# Shaping a minibinder for an SCP2 domain-containing protein

The binder covers a patch of its target, an SCP2 domain-containing protein, made of two helical stretches and the neighboring strands and loops. Phenylalanine, proline and leucine side chains lie there among polar and charged ones. The binder has 70 residues, with a long opening loop and three helices.

Target sequence: MATVDECRQALHDLAAKLAANAEAQGHLDLDRTLACRITDLDTAFHGRITGGRLIDIADGDDPKAKIALTATSDHLIELINGKLDLTRAFTSGQIKVKANPFDLLKLRKLL

Starting binder: DEEEDYLFEPGEDASEESRERFLDLMAYYVERRGEEEARRLYRIARRWAERNGASYAEARIFIQNYVENN

The predicted pose of the binder on its target:
């Protein structure tokens, strides 16, 4: 079980990785609010994905977010660090993503 | 936009392969018919799939047949 601070730092680490890669990978035409809900910590973060970047990371849920990720703290850390296979996480129910299908197509390119 | 809800949850058979093949078909319709029409077709497939408790594979076959007959 990771801490809230570890999850917050992991999201900022992901944002840095995405920003570093944005110029190399071309632009993703996606501009959506994001919520990340962490079940075992009873907490959430929110932010925004735009232009292949994750920005505006803050504590707290965004109930109106267009993309909602739900995971345990450990699974979130493993996903961000590339240790958890996204396909296996979805098929096992370890990570749930709710989004419009056309947004999901674009998200697959980021992760 | 309000009709552009989350990807439906299938009544059964939620394999990652079947989900990805359904999404690939939606991407194909975007390329061939434009995003507005692809979203319309998705709503038709979603409505049918939810009404019938359909798998992603069944929804994919349904919408392909719908497109071929219209």

Every structure and effect on binding here is a prediction, presumably a reasonable one, and none is measured. Each mutant is built on and compared with the parent sequence, meaning the best design so far.

1. What do Y6V and A38M do, given that binder Tyr6 rests on target Lys98 and Ala99, and binder Ala38, in helix 2, on target Phe102? The mutant ranks lower than the starting design and is set aside. It has no reliable placement on the target. Valine may cover less surface than the tyrosine ring, or methionine may crowd Phe102.

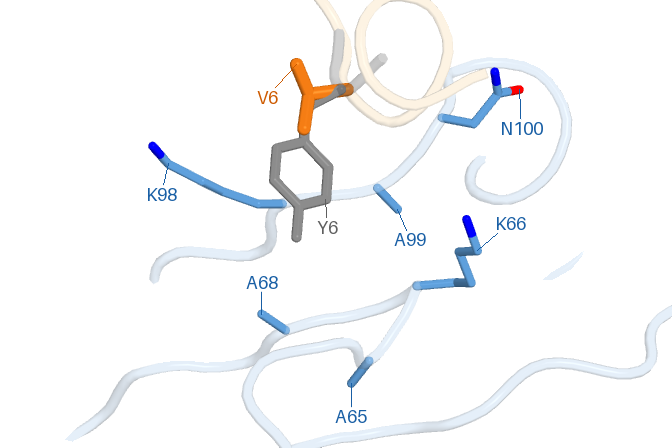
Y6V overlaid on the parent's pose near target Lys98, Ala99 and Asn100, with the old side chain gray, the new one orange and target residues blue. Each close-up shows one of several predicted models, with close polar atoms joined by dashes; the discussion ignores those that don't recur across predictions.

2. What happens when E20R reverses the charge of binder Glu20, which forms a salt bridge from helix 1 to target Arg108? This mutant scores above the start and becomes the parent sequence. Arg20 lies against target Thr91. Binder Leu7 gains contact with target Phe90, and binder Arg19 hydrogen-bonds to that residue's backbone, while helix 1 gives up contacts with target Pro101 and Leu105. A closer fit around Phe90 and Thr91 may outweigh the lost salt bridge.

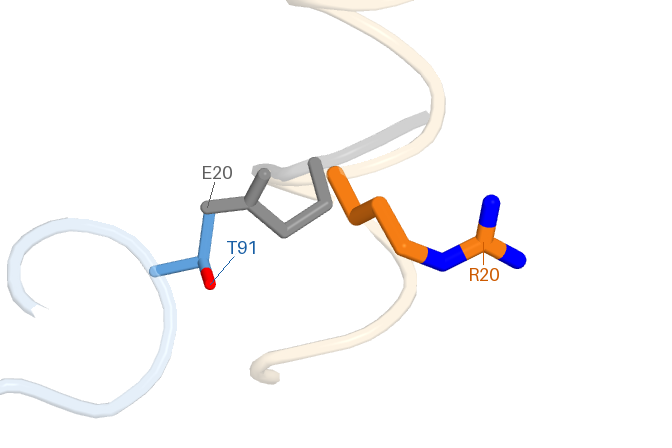
E20R beside target Thr91, with the old binder overlaid on the new pose.

3. How do R20K and L23V fare, where binder Arg20 touches target Thr91 and binder Leu23 nestles among target Thr87, Phe90 and Leu104? The pair ranks far lower and is dropped. No trustworthy binding position emerges. Both replacements keep their chemical class but shorten a helix 1 side chain, so lost reach is a possible cause.

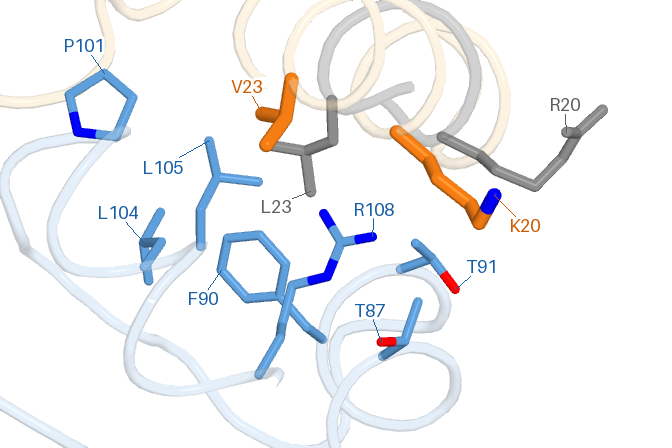
L23V and R20K near target Thr87, Phe90, Thr91, Leu104 and Arg108.

4. What follows from R20T and E35D, which alter binder Arg20 at target Thr91 and binder Glu35, the helix 2 salt-bridge partner of target Lys106? The change is computed to be strongly unfavorable, and the parent sequence stays. The binder's placement becomes uncertain. Either shorter side chain might miss its partner, and both threonine and aspartate suit helices less well than the residues they replace.

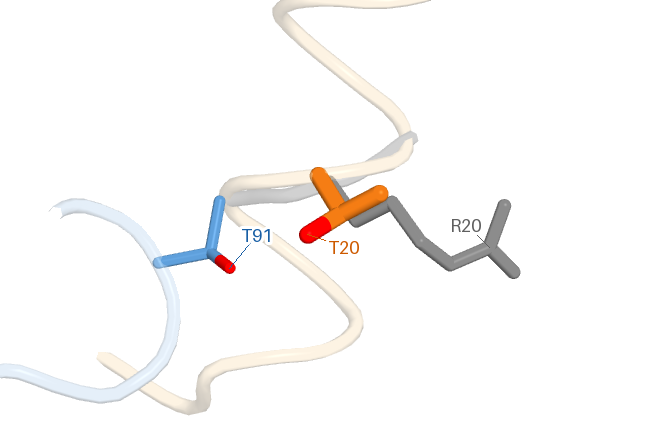
R20T overlaid on the parent's pose beside target Thr91.

5. Does E16D matter, when it removes a single methylene from binder Glu16, in helix 1 against target Thr91 and Ser92? The mutant scores far below the parent sequence. It cannot be placed with confidence. Since the charge is unchanged, the likely explanation is the shorter side chain or aspartate's weaker preference for a helix.

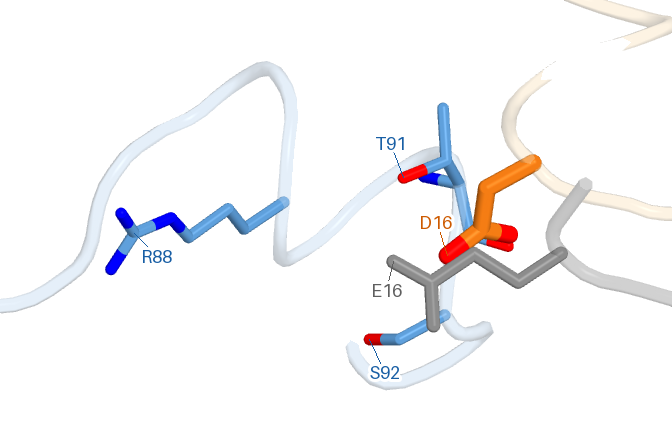
E16D near target Arg88, Thr91 and Ser92.

6. What comes of L7E and N69E? Binder Leu7 touches target Phe90 and Pro101 and shares a backbone hydrogen bond with target Ala99, whereas binder Asn69, in helix 3, has no lasting contact. The mutant ranks far lower, with no dependable pose, and is discarded. Glutamate could still make the backbone bond, so the cost of burying a charge against nonpolar residues is a likelier cause, though N69E may contribute.

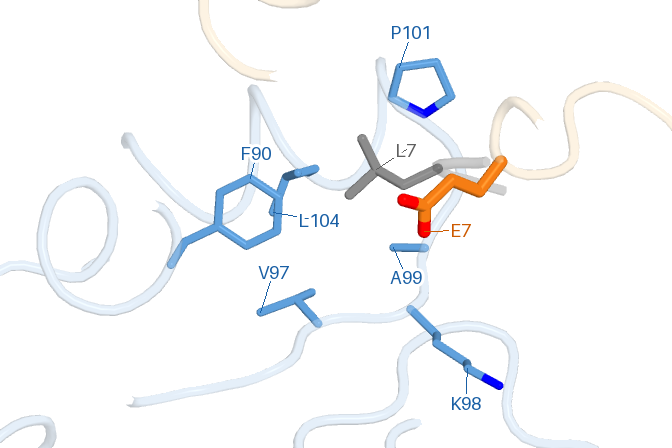
L7E near target Phe90, Ala99, Pro101 and Leu104.

7. How does the design respond to L23G and Y56F, with binder Leu23 set against target Thr87, Phe90 and Leu104, and binder Tyr56 just grazing Phe90 from helix 3? It scores far below the parent sequence, and the modelled complex is unreliable. Glycine removes a hydrophobic side chain and tends to loosen helices, which could explain the result, but the lost tyrosine hydroxyl cannot be ruled out.

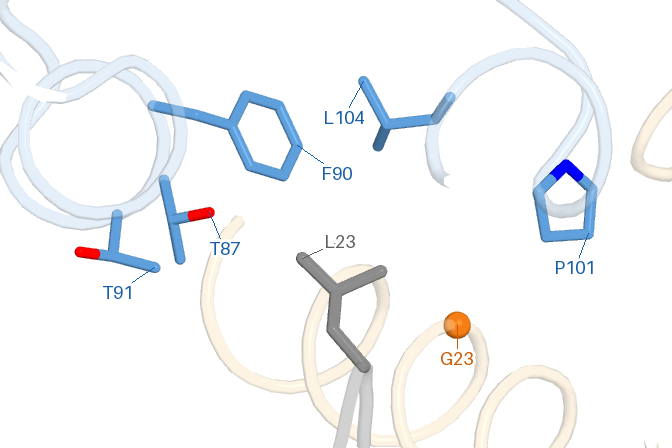
L23G near target Thr87, Phe90, Pro101 and Leu104.

8. What is the effect of E4Q with Y42R? Binder Glu4 forms a salt bridge with target Arg32 near the like-charged target Asp103, and binder Tyr42, in helix 2, covers target Pro101 and Phe102. The pair is computed to be highly unfavorable and is not kept. No convincing pose is found. Arginine may be a poor substitute for a ring on this nonpolar surface, and glutamine cannot form the salt bridge.

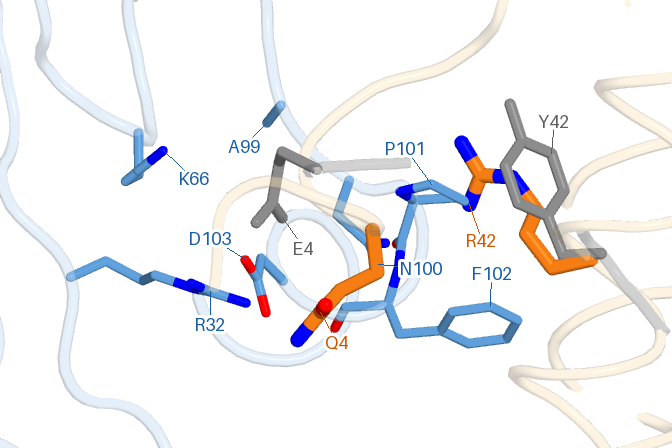
E4Q and Y42R overlaid on the parent's pose near target Arg32, Pro101, Phe102 and Asp103.

9. Where do M26V and Y42M lead, when binder Met26, in helix 1, meets target Phe102, and binder Tyr42 meets both that ring and target Pro101? The mutant ranks lower, so the parent sequence stands. In a shifted pose, Val26 touches both target residues and Met42 only Phe102. Binder Tyr6 leaves target Lys98 and Ala99 for Pro101, and binder Leu7 loses target Phe90. New contacts from binder Phe22 and Ala27 apparently fail to make up for the disturbed loop.

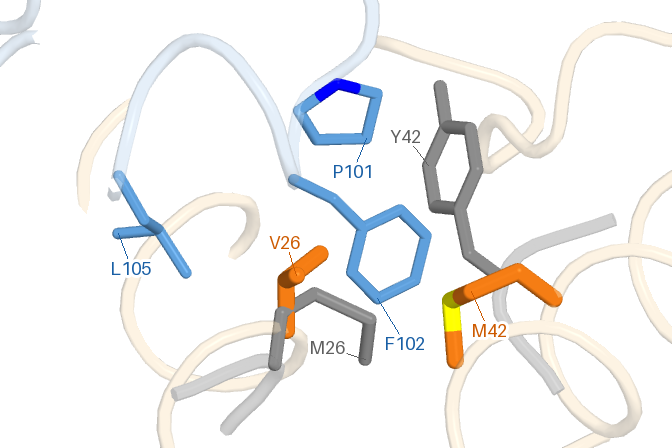
M26V and Y42M near target Pro101, Phe102 and Leu105.

10. What do R19A and D24Q bring to helix 1? Binder Arg19 lies on target Phe90 and Thr91 and hydrogen-bonds to the Phe90 backbone, while binder Asp24 now has no steady partner on the target. The mutant scores far above the parent sequence and takes its place. Ala19 still touches Phe90. Binder Ala14 reaches target Thr91, binder Glu16 leaves it, and binder Glu4 gains a hydrogen bond to target Asn100. A small side chain may let the helix settle better, although the two replacements are not tested separately.

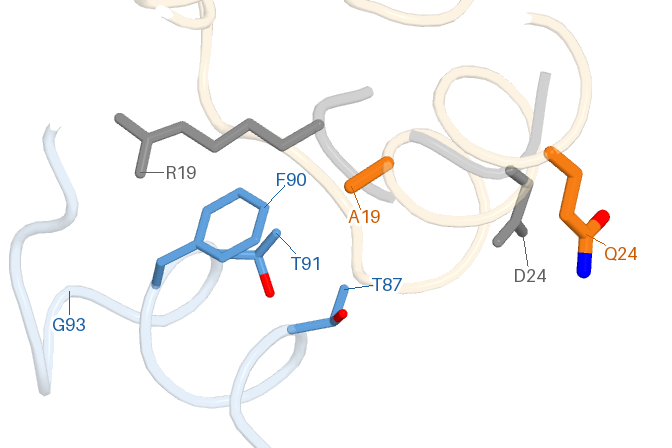
R19A and D24Q with target Thr87, Phe90, Thr91 and Gly93.

11. Do R47D and I61T make a difference, when neither binder Arg47 in helix 2 nor Ile61 in helix 3 keeps contact with the target? They are computed to be favorable, and both are carried forward. The new residues also lack steady contacts, so the interface does not explain the gain.

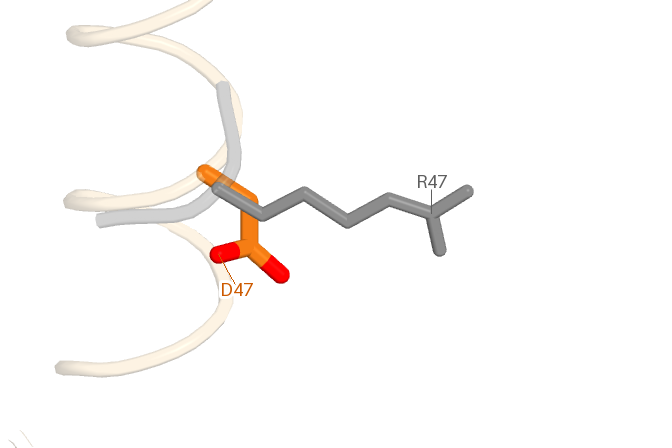
R47D, with no target residue near enough to be drawn.

12. What happens when V30S puts a small polar residue where binder Val30, in helix 1, touches target Phe102? The mutant ranks about level with the parent sequence, which is retained. Ser30 still contacts the ring, suggesting that this position does not depend on valine's hydrophobic bulk.

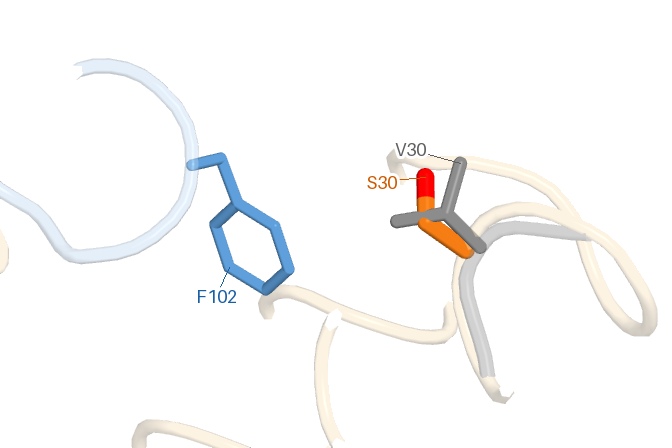
V30S beside target Phe102.

13. How does A19E fare at the spot where binder Ala19 meets target Phe90? It scores far below the parent sequence, and the binder has no reliable position. A negative charge probably sits badly beside the aromatic ring. Glutamate also cannot donate the hydrogen bond that arginine makes here in an earlier parent, so size may be only part of the problem.

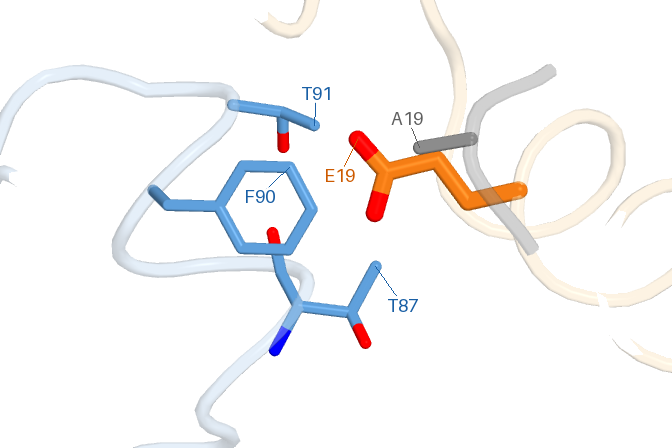
A19E overlaid on the parent's pose near target Thr87, Phe90 and Thr91.

14. What results from A14G and L23F, with binder Ala14 brushing target Thr91 from the loop and binder Leu23 now seated among target Pro101, Leu104 and Leu105? The mutant ranks far lower and is set aside. Its placement is uncertain. A rigid ring may not fit the space that leucine fills, and glycine may make the loop too flexible.

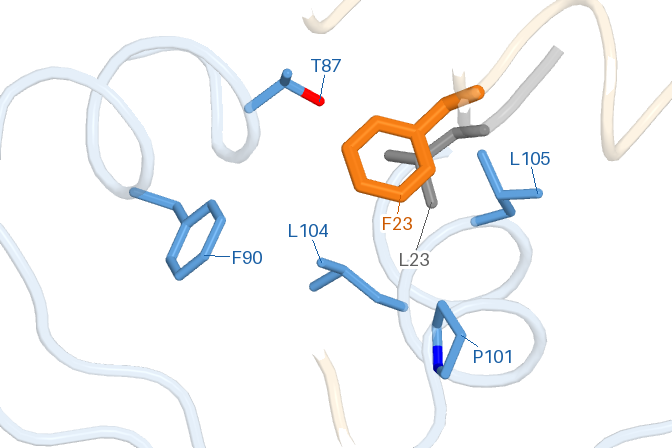
L23F near target Phe90, Pro101, Leu104 and Leu105.

15. Does Y56M change much, given that binder Tyr56 only skims target Phe90? The replacement is computed to be strongly unfavorable. Met56 and binder Pro10 both come to rest on Phe90, but binder Ala19 loses that ring, and binder Arg20 loses the salt bridge it has by now formed with target Asp85. The added contacts may come at the expense of helix 1's fit.

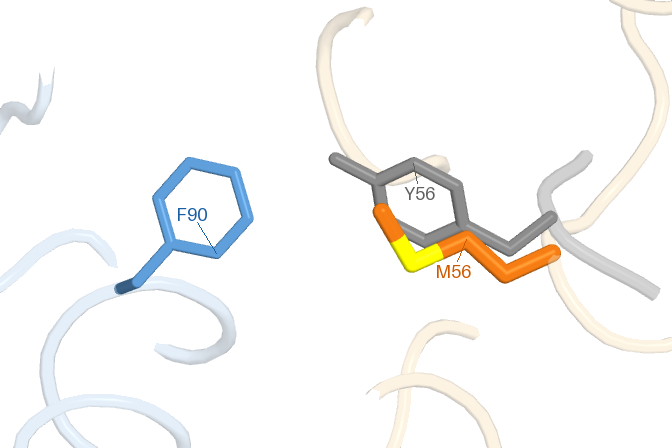
Y56M beside target Phe90.

16. What do E16D and A27V do together? Binder Glu16 now lies on target Thr87 and Arg88, forming a salt bridge with the latter near target Asp85, and binder Ala27 touches target Leu105. The mutant scores far below the parent sequence. It adopts a different pose, in which Asp16 pairs with target Lys96 while Val27 stays on Leu105. Since E16D is unfavorable alone in an earlier parent, it is a plausible cause, though valine may add to the loss.

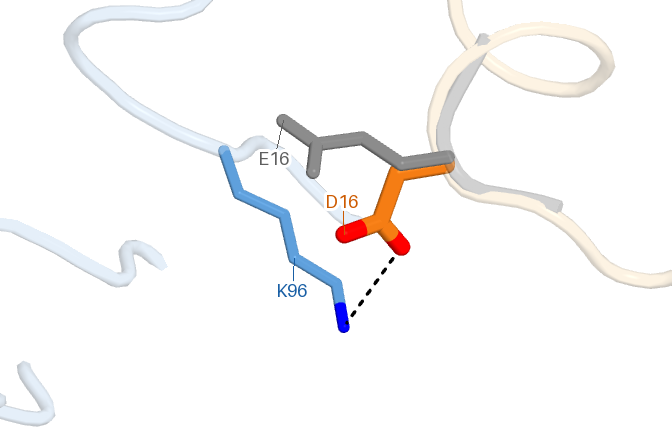
E16D beside target Lys96, with the old binder overlaid on the new pose.

17. What if D5L makes binder Asp5, a loop residue in light contact with target Asn100 and Pro101, hydrophobic? The mutant ranks lower and is not kept. Leu5 touches the same residues just as lightly, and binder Glu4 is no longer close to the like charge of target Asp103. These contacts do not account for the decline.

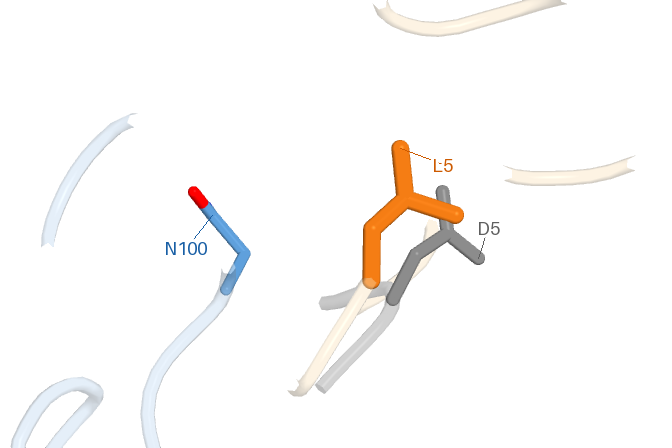
D5L beside target Asn100.

18. How do L7E and E16D behave in combination, with binder Leu7 against target Phe90 and backbone-bonded to target Ala99, and binder Glu16 paired with target Arg88? They are computed to be very unfavorable, and the parent sequence stays. No dependable pose emerges. As in earlier mutants with these replacements, a charge on nonpolar surface and a shortened acid are both plausible causes.

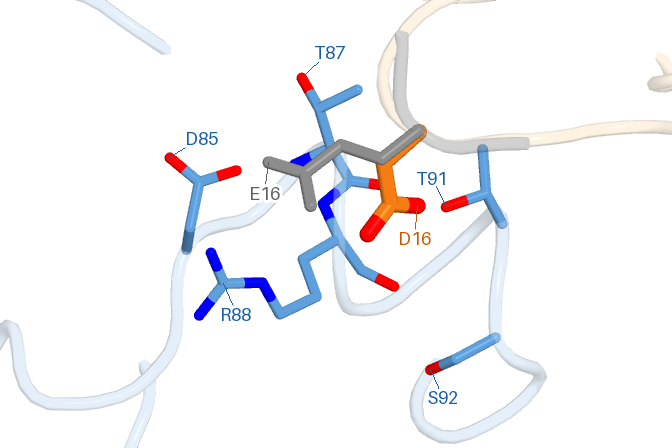
E16D overlaid on the parent's pose near target Asp85, Thr87 and Arg88.

The best design is mutant 11, which carries R19A, E20R, D24Q, R47D and I61T. It ranks far higher than the start, and its interface is predicted with confidence.

Final binder: DEEEDYLFEPGEDASEESARRFLQLMAYYVERRGEEEARRLYRIARDWAERNGASYAEARTFIQNYVENN

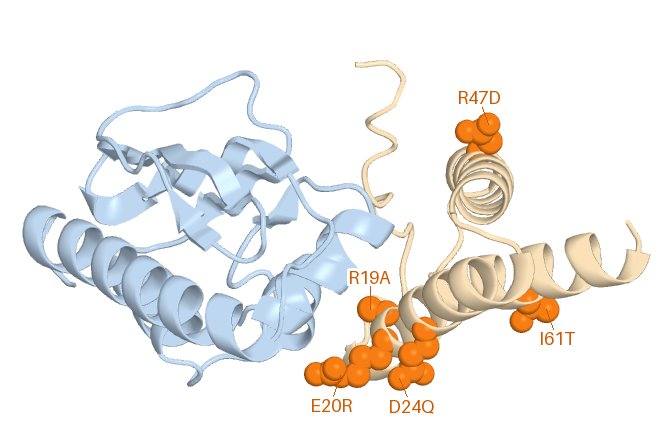
The whole final complex, with the target pale blue, the binder pale orange and side chains that differ from the start as orange spheres.

The predictions favor a binder that covers the target's nonpolar patch with closely fitted side chains. Binder Leu23 sits on target Pro101, Leu104 and Leu105, while binder Met26, Ala38 and Tyr42 surround target Phe102. In the binder's loop, Tyr6 lies along target Lys98 and Ala99, and Leu7 adds a hydrophobic contact with target Phe90 and a backbone hydrogen bond. Every mutant altering these binder positions ranks lower, although each carries two replacements. Binder position 30 accepts valine or serine.

Along the binder's helix 1, the predictions favor glutamate at 16, facing target Arg88, a small alanine at 19, against target Phe90, and arginine at 20, paired with target Asp85. The gain with Ala19 comes jointly with Gln24, and that of Asp47 with Thr61 is unexplained. The clearest things to avoid in the binder are aspartate at 16, glutamate at 19, methionine at 56 and, less severely, leucine at 5. The paired replacements also argue against a charge at 7 or 42 and against making Leu23 either smaller or larger.